Mutating a nanobody against an Hpt domain-containing protein

The target is an Hpt domain-containing protein from Opitutaceae.

Target sequence: MPDSIPIIDSSAVENLRALGDNDGGAFLREILGIYFADMPARLRELRERLAEGDQSGFTRAAHTIKGSSANVGAARVRAMAEEIEVRSRTSPIKELAGEVERLADLFDEARRELSGEMGEGKS

Starting nanobody, numbered sequentially along the chain: QVQLQESGGGLVQPGGSLRLSCAASGLIGRIFSMSWYRQAPGKERELVATTRPRDGTTQYADSVKGRFTISRDNAKNTVSLQMNSLKPEDTAVYYCNLKFLKDGIAYQYWGQGTQVTVSS

Co-folded model of the target and the binder:
Amino acid sequence: MPDSIPIIDSSAVENLRALGDNDGGAFLREILGIYFADMPARLRELRERLAEGDQSGFTRAAHTIKGSSANVGAARVRAMAEEIEVRSRTSPIKELAGEVERLADLFDEARRELSGEMGEGKS
Amino acid sequence: QVQLQESGGGLVQPGGSLRLSCAASGLIGRIFSMSWYRQAPGKERELVATTRPRDGTTQYADSVKGRFTISRDNAKNTVSLQMNSLKPEDTAVYYCNLKFLKDGIAYQYWGQGTQVTVSS
């Protein structure tokens, strides 16, 4: 994944804050909480479609990850999910196993950064 | 696909009351919040009241606390705003706002607005 892509797209996070309209961050926390809770299952689905050779299901799973990651500003996750989605339309998906595992690593990175931005990772 | 229809606006004297209603149709996800905003001529749109169905939380602008009550109809996706002790400064177009979640994505929709005029 290119280091030139920021881990977090700050404008997306700012847009979510603005949608909350002075709610003390409640909307942002809800959206991020859903993203963090849903992504493990989405990654499992991507791995399952890969193991089954289900190319259309794999492509749809990657598309979903791309969209939800864009929504919360997980820019590297979005970029990798887009690469996976695009390549899955023209290449055997078994060739993308490494990229799927890299996507999981990028999600862990994004989760740490987004949690710190919200103060969730305050330790 | 999501449609919001406001009703209940009108002309009322100072001290009077109105009840606004907003019905949502075409929902394909989980509602995060239902809110009322208002915009007076020459002013920015401002949050008036919001409710979050998940935990029943409500919030109000300071200018309307104690006078306005937001409530959700259990029967369907309808939110109401009871406006008591109305003042001329409450004159505005009132907009219903819905935020909902589908597949981890947040969506926002606005109604077309209903006019509330408080005048002698």
């Amino acid at each position: 994944m290119p280091d030139s892509i920021p881990i977090i797209d700050s404008s997306a996070v700012e847009n979510l804050r603005a949608l909350g309209d002075n709610d003390g961050g409640a909307f942002l926390r809800e959206i991020l909480g859903i993203y963090f809770a849903d992504m493990p299952a989405r990654l499992r689905e991507l791995r399952e479609r890969l193991a089954e050779g289900d190319q259309s299901g794999f492509t749809r799973a990657a598309h979903t990850i791309k969209g939800s990651s864009a929504n919360v500003g997980a820019a590297r996750v979005r970029a990798m999910a887009e690469e996976i989605e695009v390549r899955s339309r023209t290449s055997p998906i078994k060739e993308l196993a490494g990229e799927v595992e890299r996507l999981a690593d990028l999600f862990d990175e994004a989760r740490r950064e987004l949690s710190g931005e919200m103060g969730e990772g305050k330790s | 696909q999501v449609q919001l229809q406001e009703s209940g606006g009108g002309l009322v004297q100072p001290g009077g009351s109105l009840r606004l209603s907003c019905a949502a149709s075409g929902l394909i996800g989980r509602i995060f919040s239902m809110s009322w905003y208002r915009q007076a001529p020459g002013k920015e749109r401002e949050l008036v009241a919001t409710t979050r169905p998940r935990d029943g939380t409500t919030q109000y602008a300071d200018s309307v606390k104690g006078r306005f009550t937001i409530s959700r109809d259990n029967a369907k996706n309808t939110v109401s705003l009871q406006m008591n002790s109305l003042k001329p400064e409450d004159t505005a177009v009132y907009y219903c706002n819905l935020k909902f979640l589908k597949d981890g994505i947040a969506y926002q929709y606005w109604g077309q607005g209903t006019q509330v005029t408080v005048s002698s």

All structures and binding effects here are computational predictions, not experimental measurements.

1. F32Y+R54Y is predicted to be tolerated, leaving binding about level with the starting nanobody. The mutations add a hydroxyl to a CDR1 ring and replace a CDR2 charge with an aromatic side chain. Neither design has a reliable modelled position on the target, and the starting nanobody remains the template, meaning the best design so far.

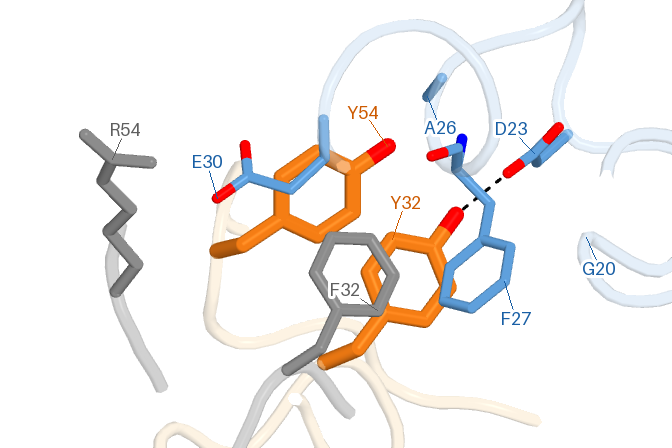
F32Y+R54Y, with old side chains in gray, new ones in orange and target residues, including Asp23, Phe27 and Glu30, in blue. Dashes in these pictures mark polar contacts in a single prediction; the text counts only contacts that most of the models share.

2. F32L+R54K is predicted to leave binding essentially unchanged. Leucine keeps nanobody position 32 hydrophobic and lysine keeps position 54 positive, but the binding mode is still too uncertain to assign contacts. The template stays.

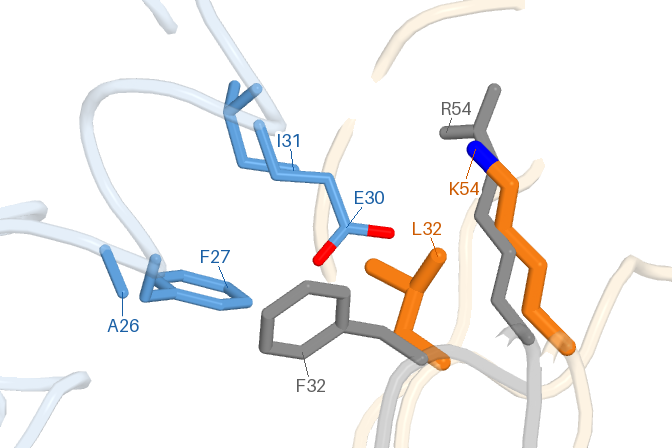
F32L+R54K beside target Ala26, Phe27, Glu30 and Ile31.

3. R52Y+R54N is predicted to impair binding. The mutant loses two positive charges from CDR2, although without a dependable complex no contact can explain the decline. Neither mutation is kept.

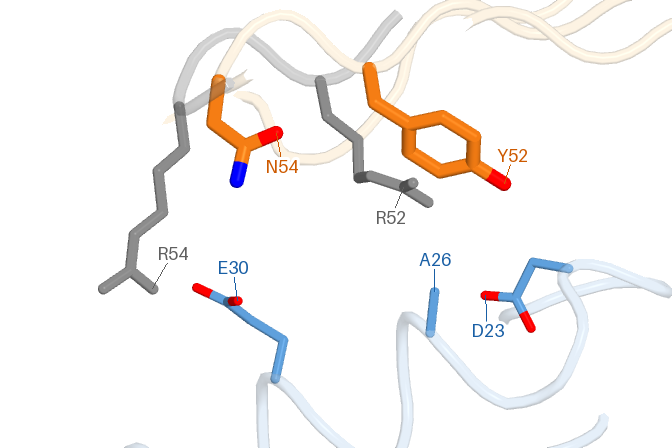
R52Y+R54N near target Asp23, Ala26 and Glu30.

4. The CDR3 pair K99R+Q108A is predicted to be damaging. One mutation enlarges a basic side chain and the other removes an amide. The docking remains unresolved, so the cause is unknown, and the template is unchanged.

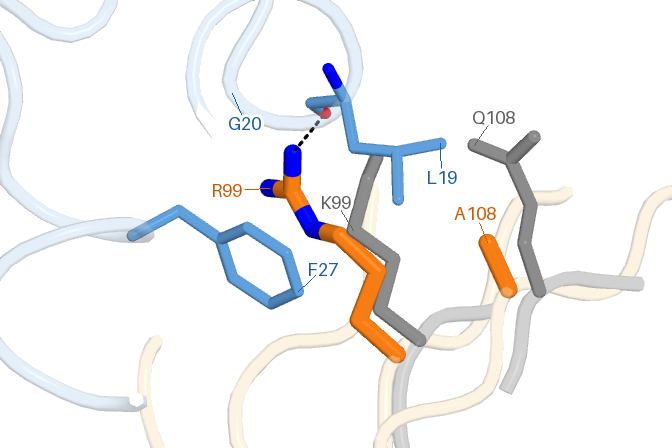
K99R+Q108A with target Leu19, Gly20 and Phe27.

5. F32L+A106V is predicted to improve binding greatly. A well-defined complex emerges in which nanobody Leu32 and Val106 both rest against target Phe27 and Ile31, a hydrophobic helical patch that plausibly suits branched aliphatic side chains. F32L brings no gain alongside R54K in mutant 2, which suggests a role for Val106, but neither mutation is tested alone. This mutant becomes the template.

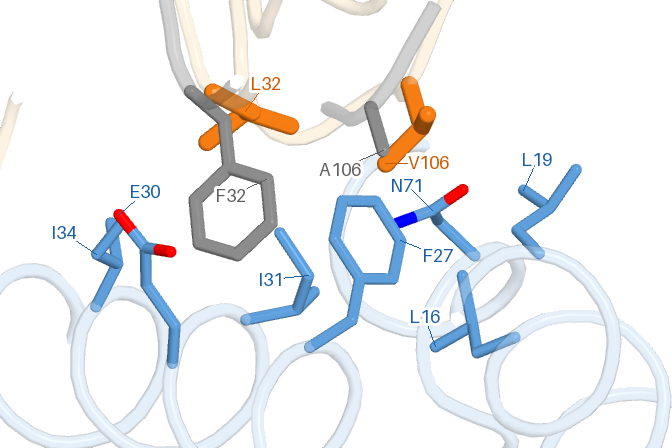
F32L+A106V among target residues including Phe27, Ile31 and Asn71.

6. R52S+L101F is predicted to be severely damaging and is discarded. In the template, nanobody Arg52 forms a salt bridge with target Asp23 and lies against target Phe27, while nanobody Leu101 meets target Ile34. The mutant can no longer be placed reliably. Loss of the charge pair, crowding by the new ring, or both could be responsible.

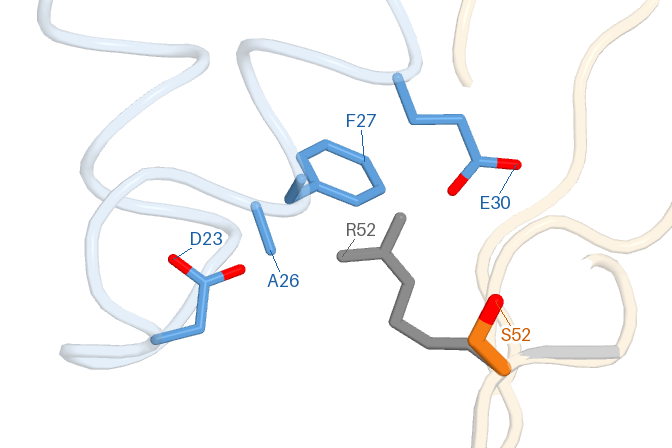
R52S overlaid on the template's pose, with target Asp23, Ala26, Phe27 and Glu30.

7. L32A+R54V is predicted to impair binding sharply. The template's Leu32 contacts target Phe27 and Ile31, and its Arg54 contacts target Glu30, whereas the mutant has no clear binding mode. Alanine may be too short to cover the hydrophobic patch, though its effect cannot be separated from that of valine. Both are dropped.

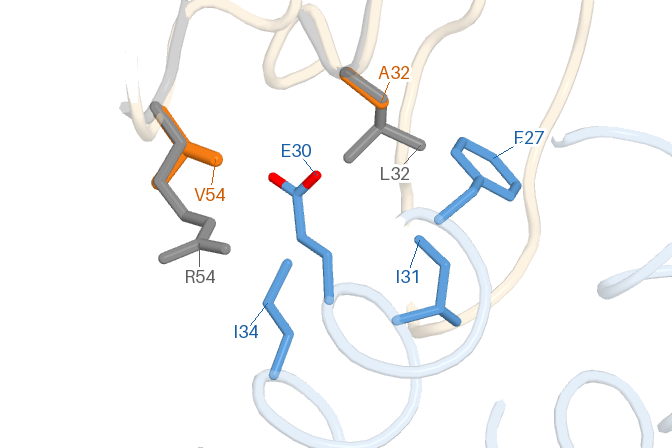
L32A+R54V overlaid on the template's pose, with target Phe27, Glu30, Ile31 and Ile34.

8. On its own, R54P is predicted to be damaging. Proline does not maintain the arginine's contact with target Glu30, and nanobody Gln59 loses its hydrogen bond to the backbone of target Asp21. Removing a positive charge near an acid may be costly, and proline may also reshape CDR2. The template keeps Arg54.

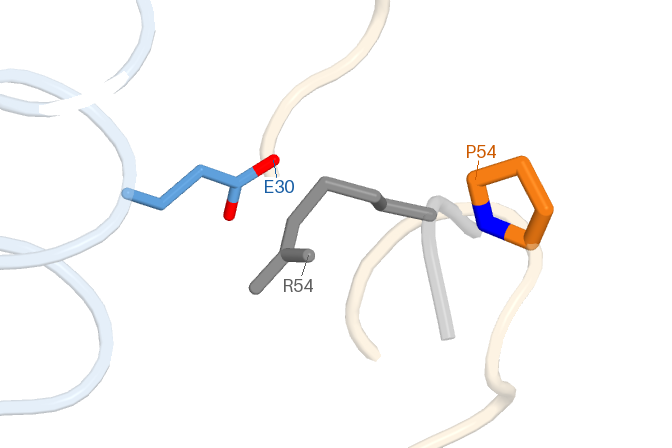
R54P beside target Glu30.

9. I105T is predicted to impair binding and is not retained. Both isoleucine and threonine only graze target Gly67 and Asn71, so the contacts do not explain the difference. The site may prefer the larger, less polar side chain.

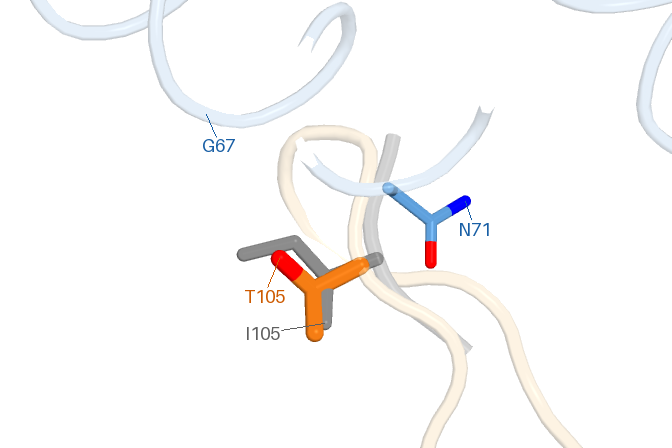
I105T near target Gly67 and Asn71.

10. Together, R30K+R54L are predicted to be damaging. Nanobody Arg30 leans on target Ile34, a contact the shorter lysine does not sustain. Leucine at nanobody position 54 still meets target Glu30 but offers no complementary charge. Either change could matter, and the template stands.

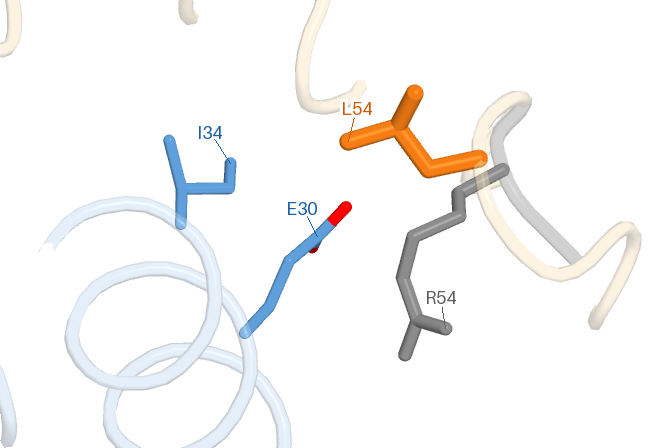
R54L with target Glu30 and Ile34.

11. R30L+R54L is predicted to impair binding greatly and is set aside. Nanobody Leu30 only brushes target Ile34, Leu54 preserves the contact with target Glu30, and nanobody Val106 loses touch with target Phe27. This mutant differs from mutant 10 only at position 30, so a flexible, basic residue appears to serve better there than leucine.

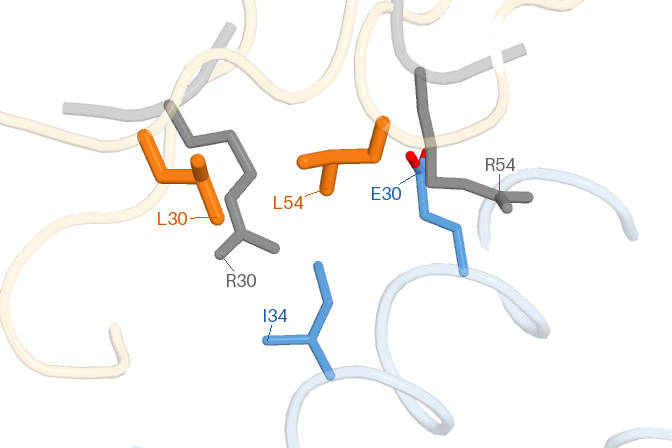
R30L+R54L with target Glu30 and Ile34.

12. The single mutation R30P is predicted to be damaging. The arginine's contact with target Ile34 lapses, but proline also removes a charge and constrains the CDR1 backbone, so the lost contact need not be the cause. The template retains Arg30.

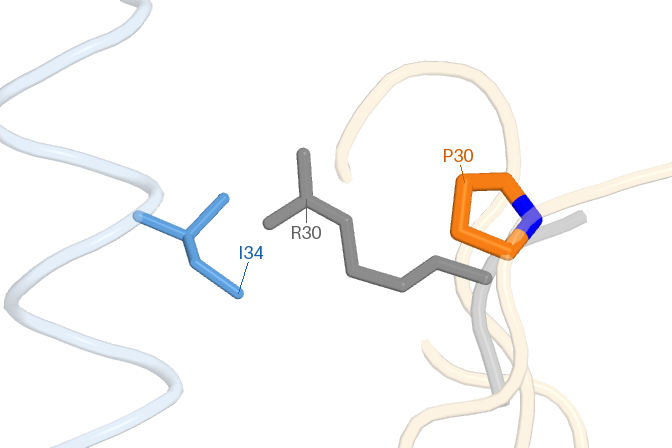
R30P near target Ile34.

13. R54K+L101M is predicted to be advantageous. Where nanobody Leu101 contacts only target Ile34, Met101 also reaches target Ile31. Meanwhile, nanobody Lys54 touches target Glu30 more lightly than arginine does, and nanobody Val106 loses its contact with target Phe27. Flexible methionine may fit the hydrophobic surface better while lysine conserves the charge, but their contributions are not separated. Both enter the template.

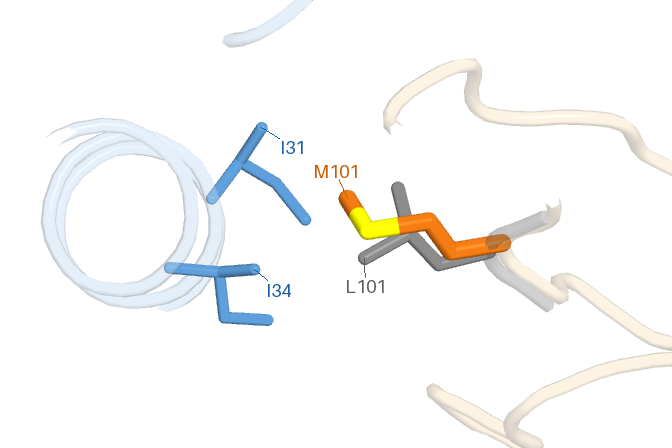
L101M beside target Ile31 and Ile34.

14. G104R+I105R is predicted to be highly damaging. Nanobody Arg104 keeps the glycine's backbone hydrogen bond to target Asn71 and adds contacts with target Thr64 and Ser68 and a salt bridge with target Asp38, but it approaches the like-charged target Arg42. Nanobody Arg105 gives up the isoleucine's contact with target Gly67 and only skims Asn71, to which nanobody Val106 loses its backbone hydrogen bond. Repulsion and a disturbed loop may outweigh the new contacts, and the mutant is rejected.

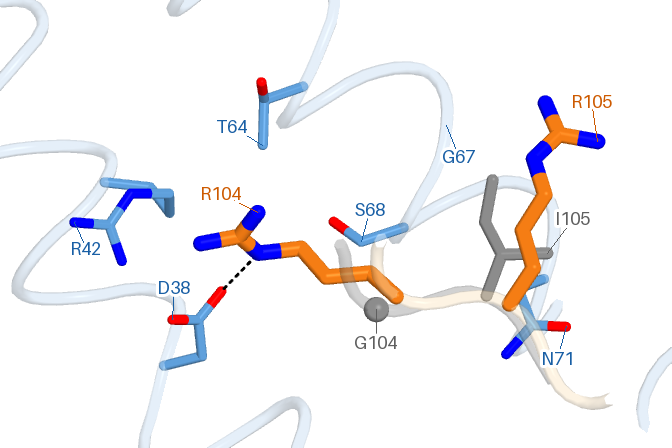
G104R+I105R among target residues including Asp38, Arg42, Gly67 and Asn71.

15. R52S+V106P is predicted to impair binding severely. The template's Arg52 pairs with target Asp23, and its Val106 contacts target Ile31 and forms a backbone hydrogen bond with target Asn71. The mutant lacks a trustworthy placement. Serine cannot form a salt bridge and proline has no backbone amide hydrogen to donate, so either could contribute. Neither is carried forward.

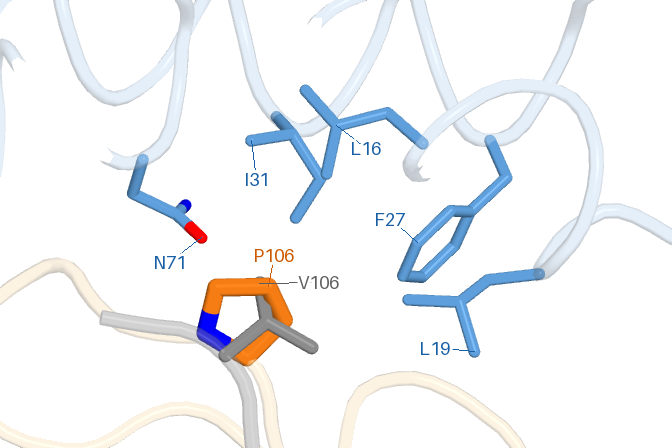
V106P among target residues including Phe27, Ile31 and Asn71.

16. P53V is predicted to improve binding and joins the template. Neither proline nor valine contacts the target consistently, yet nanobody Val106 regains target Phe27 while nanobody Arg30 loses target Ile34. The benefit is probably indirect, perhaps because freeing the CDR2 backbone from proline lets the loops settle differently.

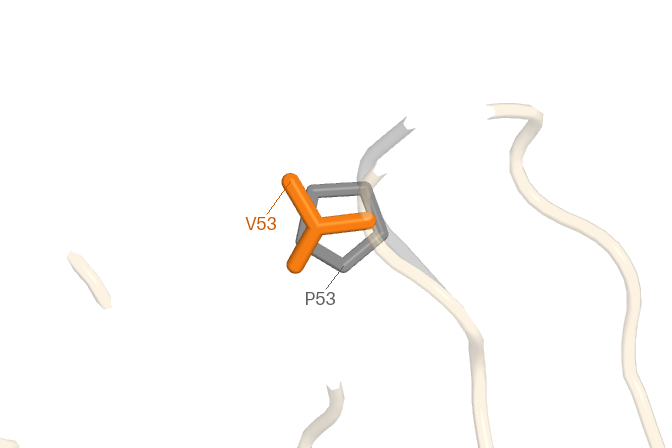
P53V, with no target residue close enough to be drawn.

17. Y107K is predicted to be tolerated, with no appreciable change in binding. Neither side chain makes a lasting contact with the target, which may explain why such different chemistry is accepted. The template keeps Tyr107.

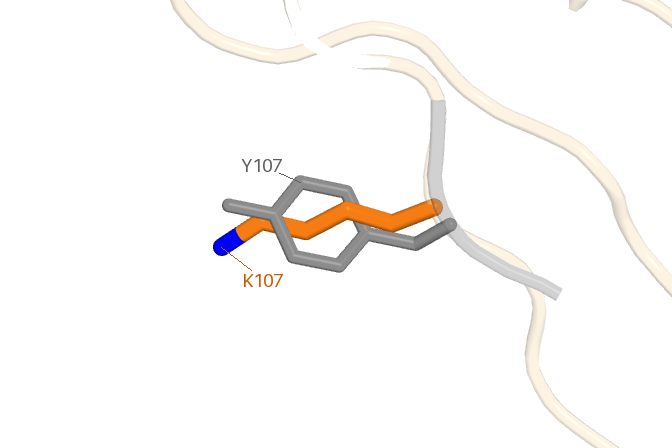
Y107K, with no target residue near enough to appear.

The best design overall is mutant 16, which carries F32L+P53V+R54K+L101M+A106V. Its interface is modelled with confidence, and it is predicted to bind far better than the starting nanobody.

Final sequence: QVQLQESGGGLVQPGGSLRLSCAASGLIGRILSMSWYRQAPGKERELVATTRVKDGTTQYADSVKGRFTISRDNAKNTVSLQMNSLKPEDTAVYYCNLKFMKDGIVYQYWGQGTQVTVSS

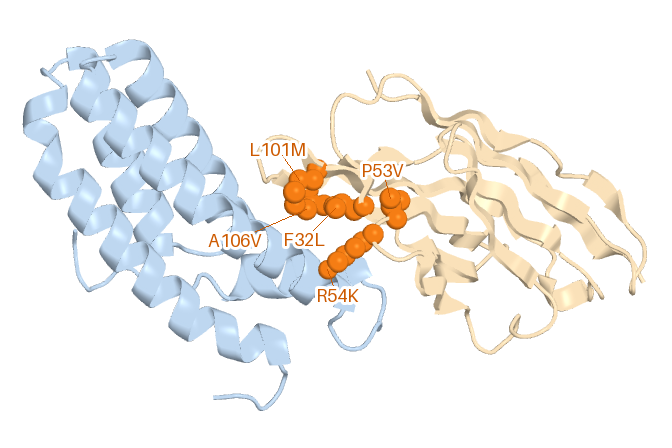
The final complex, with the target in pale blue, the nanobody in pale orange and side chains that differ from the start as orange spheres.

The predictions favor a binder that covers target Phe27, Ile31 and Ile34 with medium-sized, nonaromatic hydrophobic side chains, here nanobody Leu32, Met101 and Val106. Nanobody Lys99 extends this cover across target Leu19 and Phe27. The favored CDR3 also offers backbone hydrogen bonds from Gly104 and Val106 to target Asn71, with Ile105 resting on target Gly67.

Facing the target's acidic residues, the predictions favor basic and polar groups. In the final model, nanobody Arg52 forms its salt bridge with target Glu30 instead of Asp23, and nanobody Lys54 also contacts Glu30. Target Asp21 accepts a contact from nanobody Leu47 and hydrogen bonds with nanobody Tyr37 and Gln59, although these positions are never varied. Away from direct contact, valine is preferred to proline at nanobody position 53.

The changes to avoid in the nanobody, according to the predictions, are proline at position 30 or 54 and threonine at 105. Paired mutations also argue, less directly, against replacing Arg52, shrinking Leu32 to alanine, or placing phenylalanine at 101, arginines at 104 and 105, or proline at 106.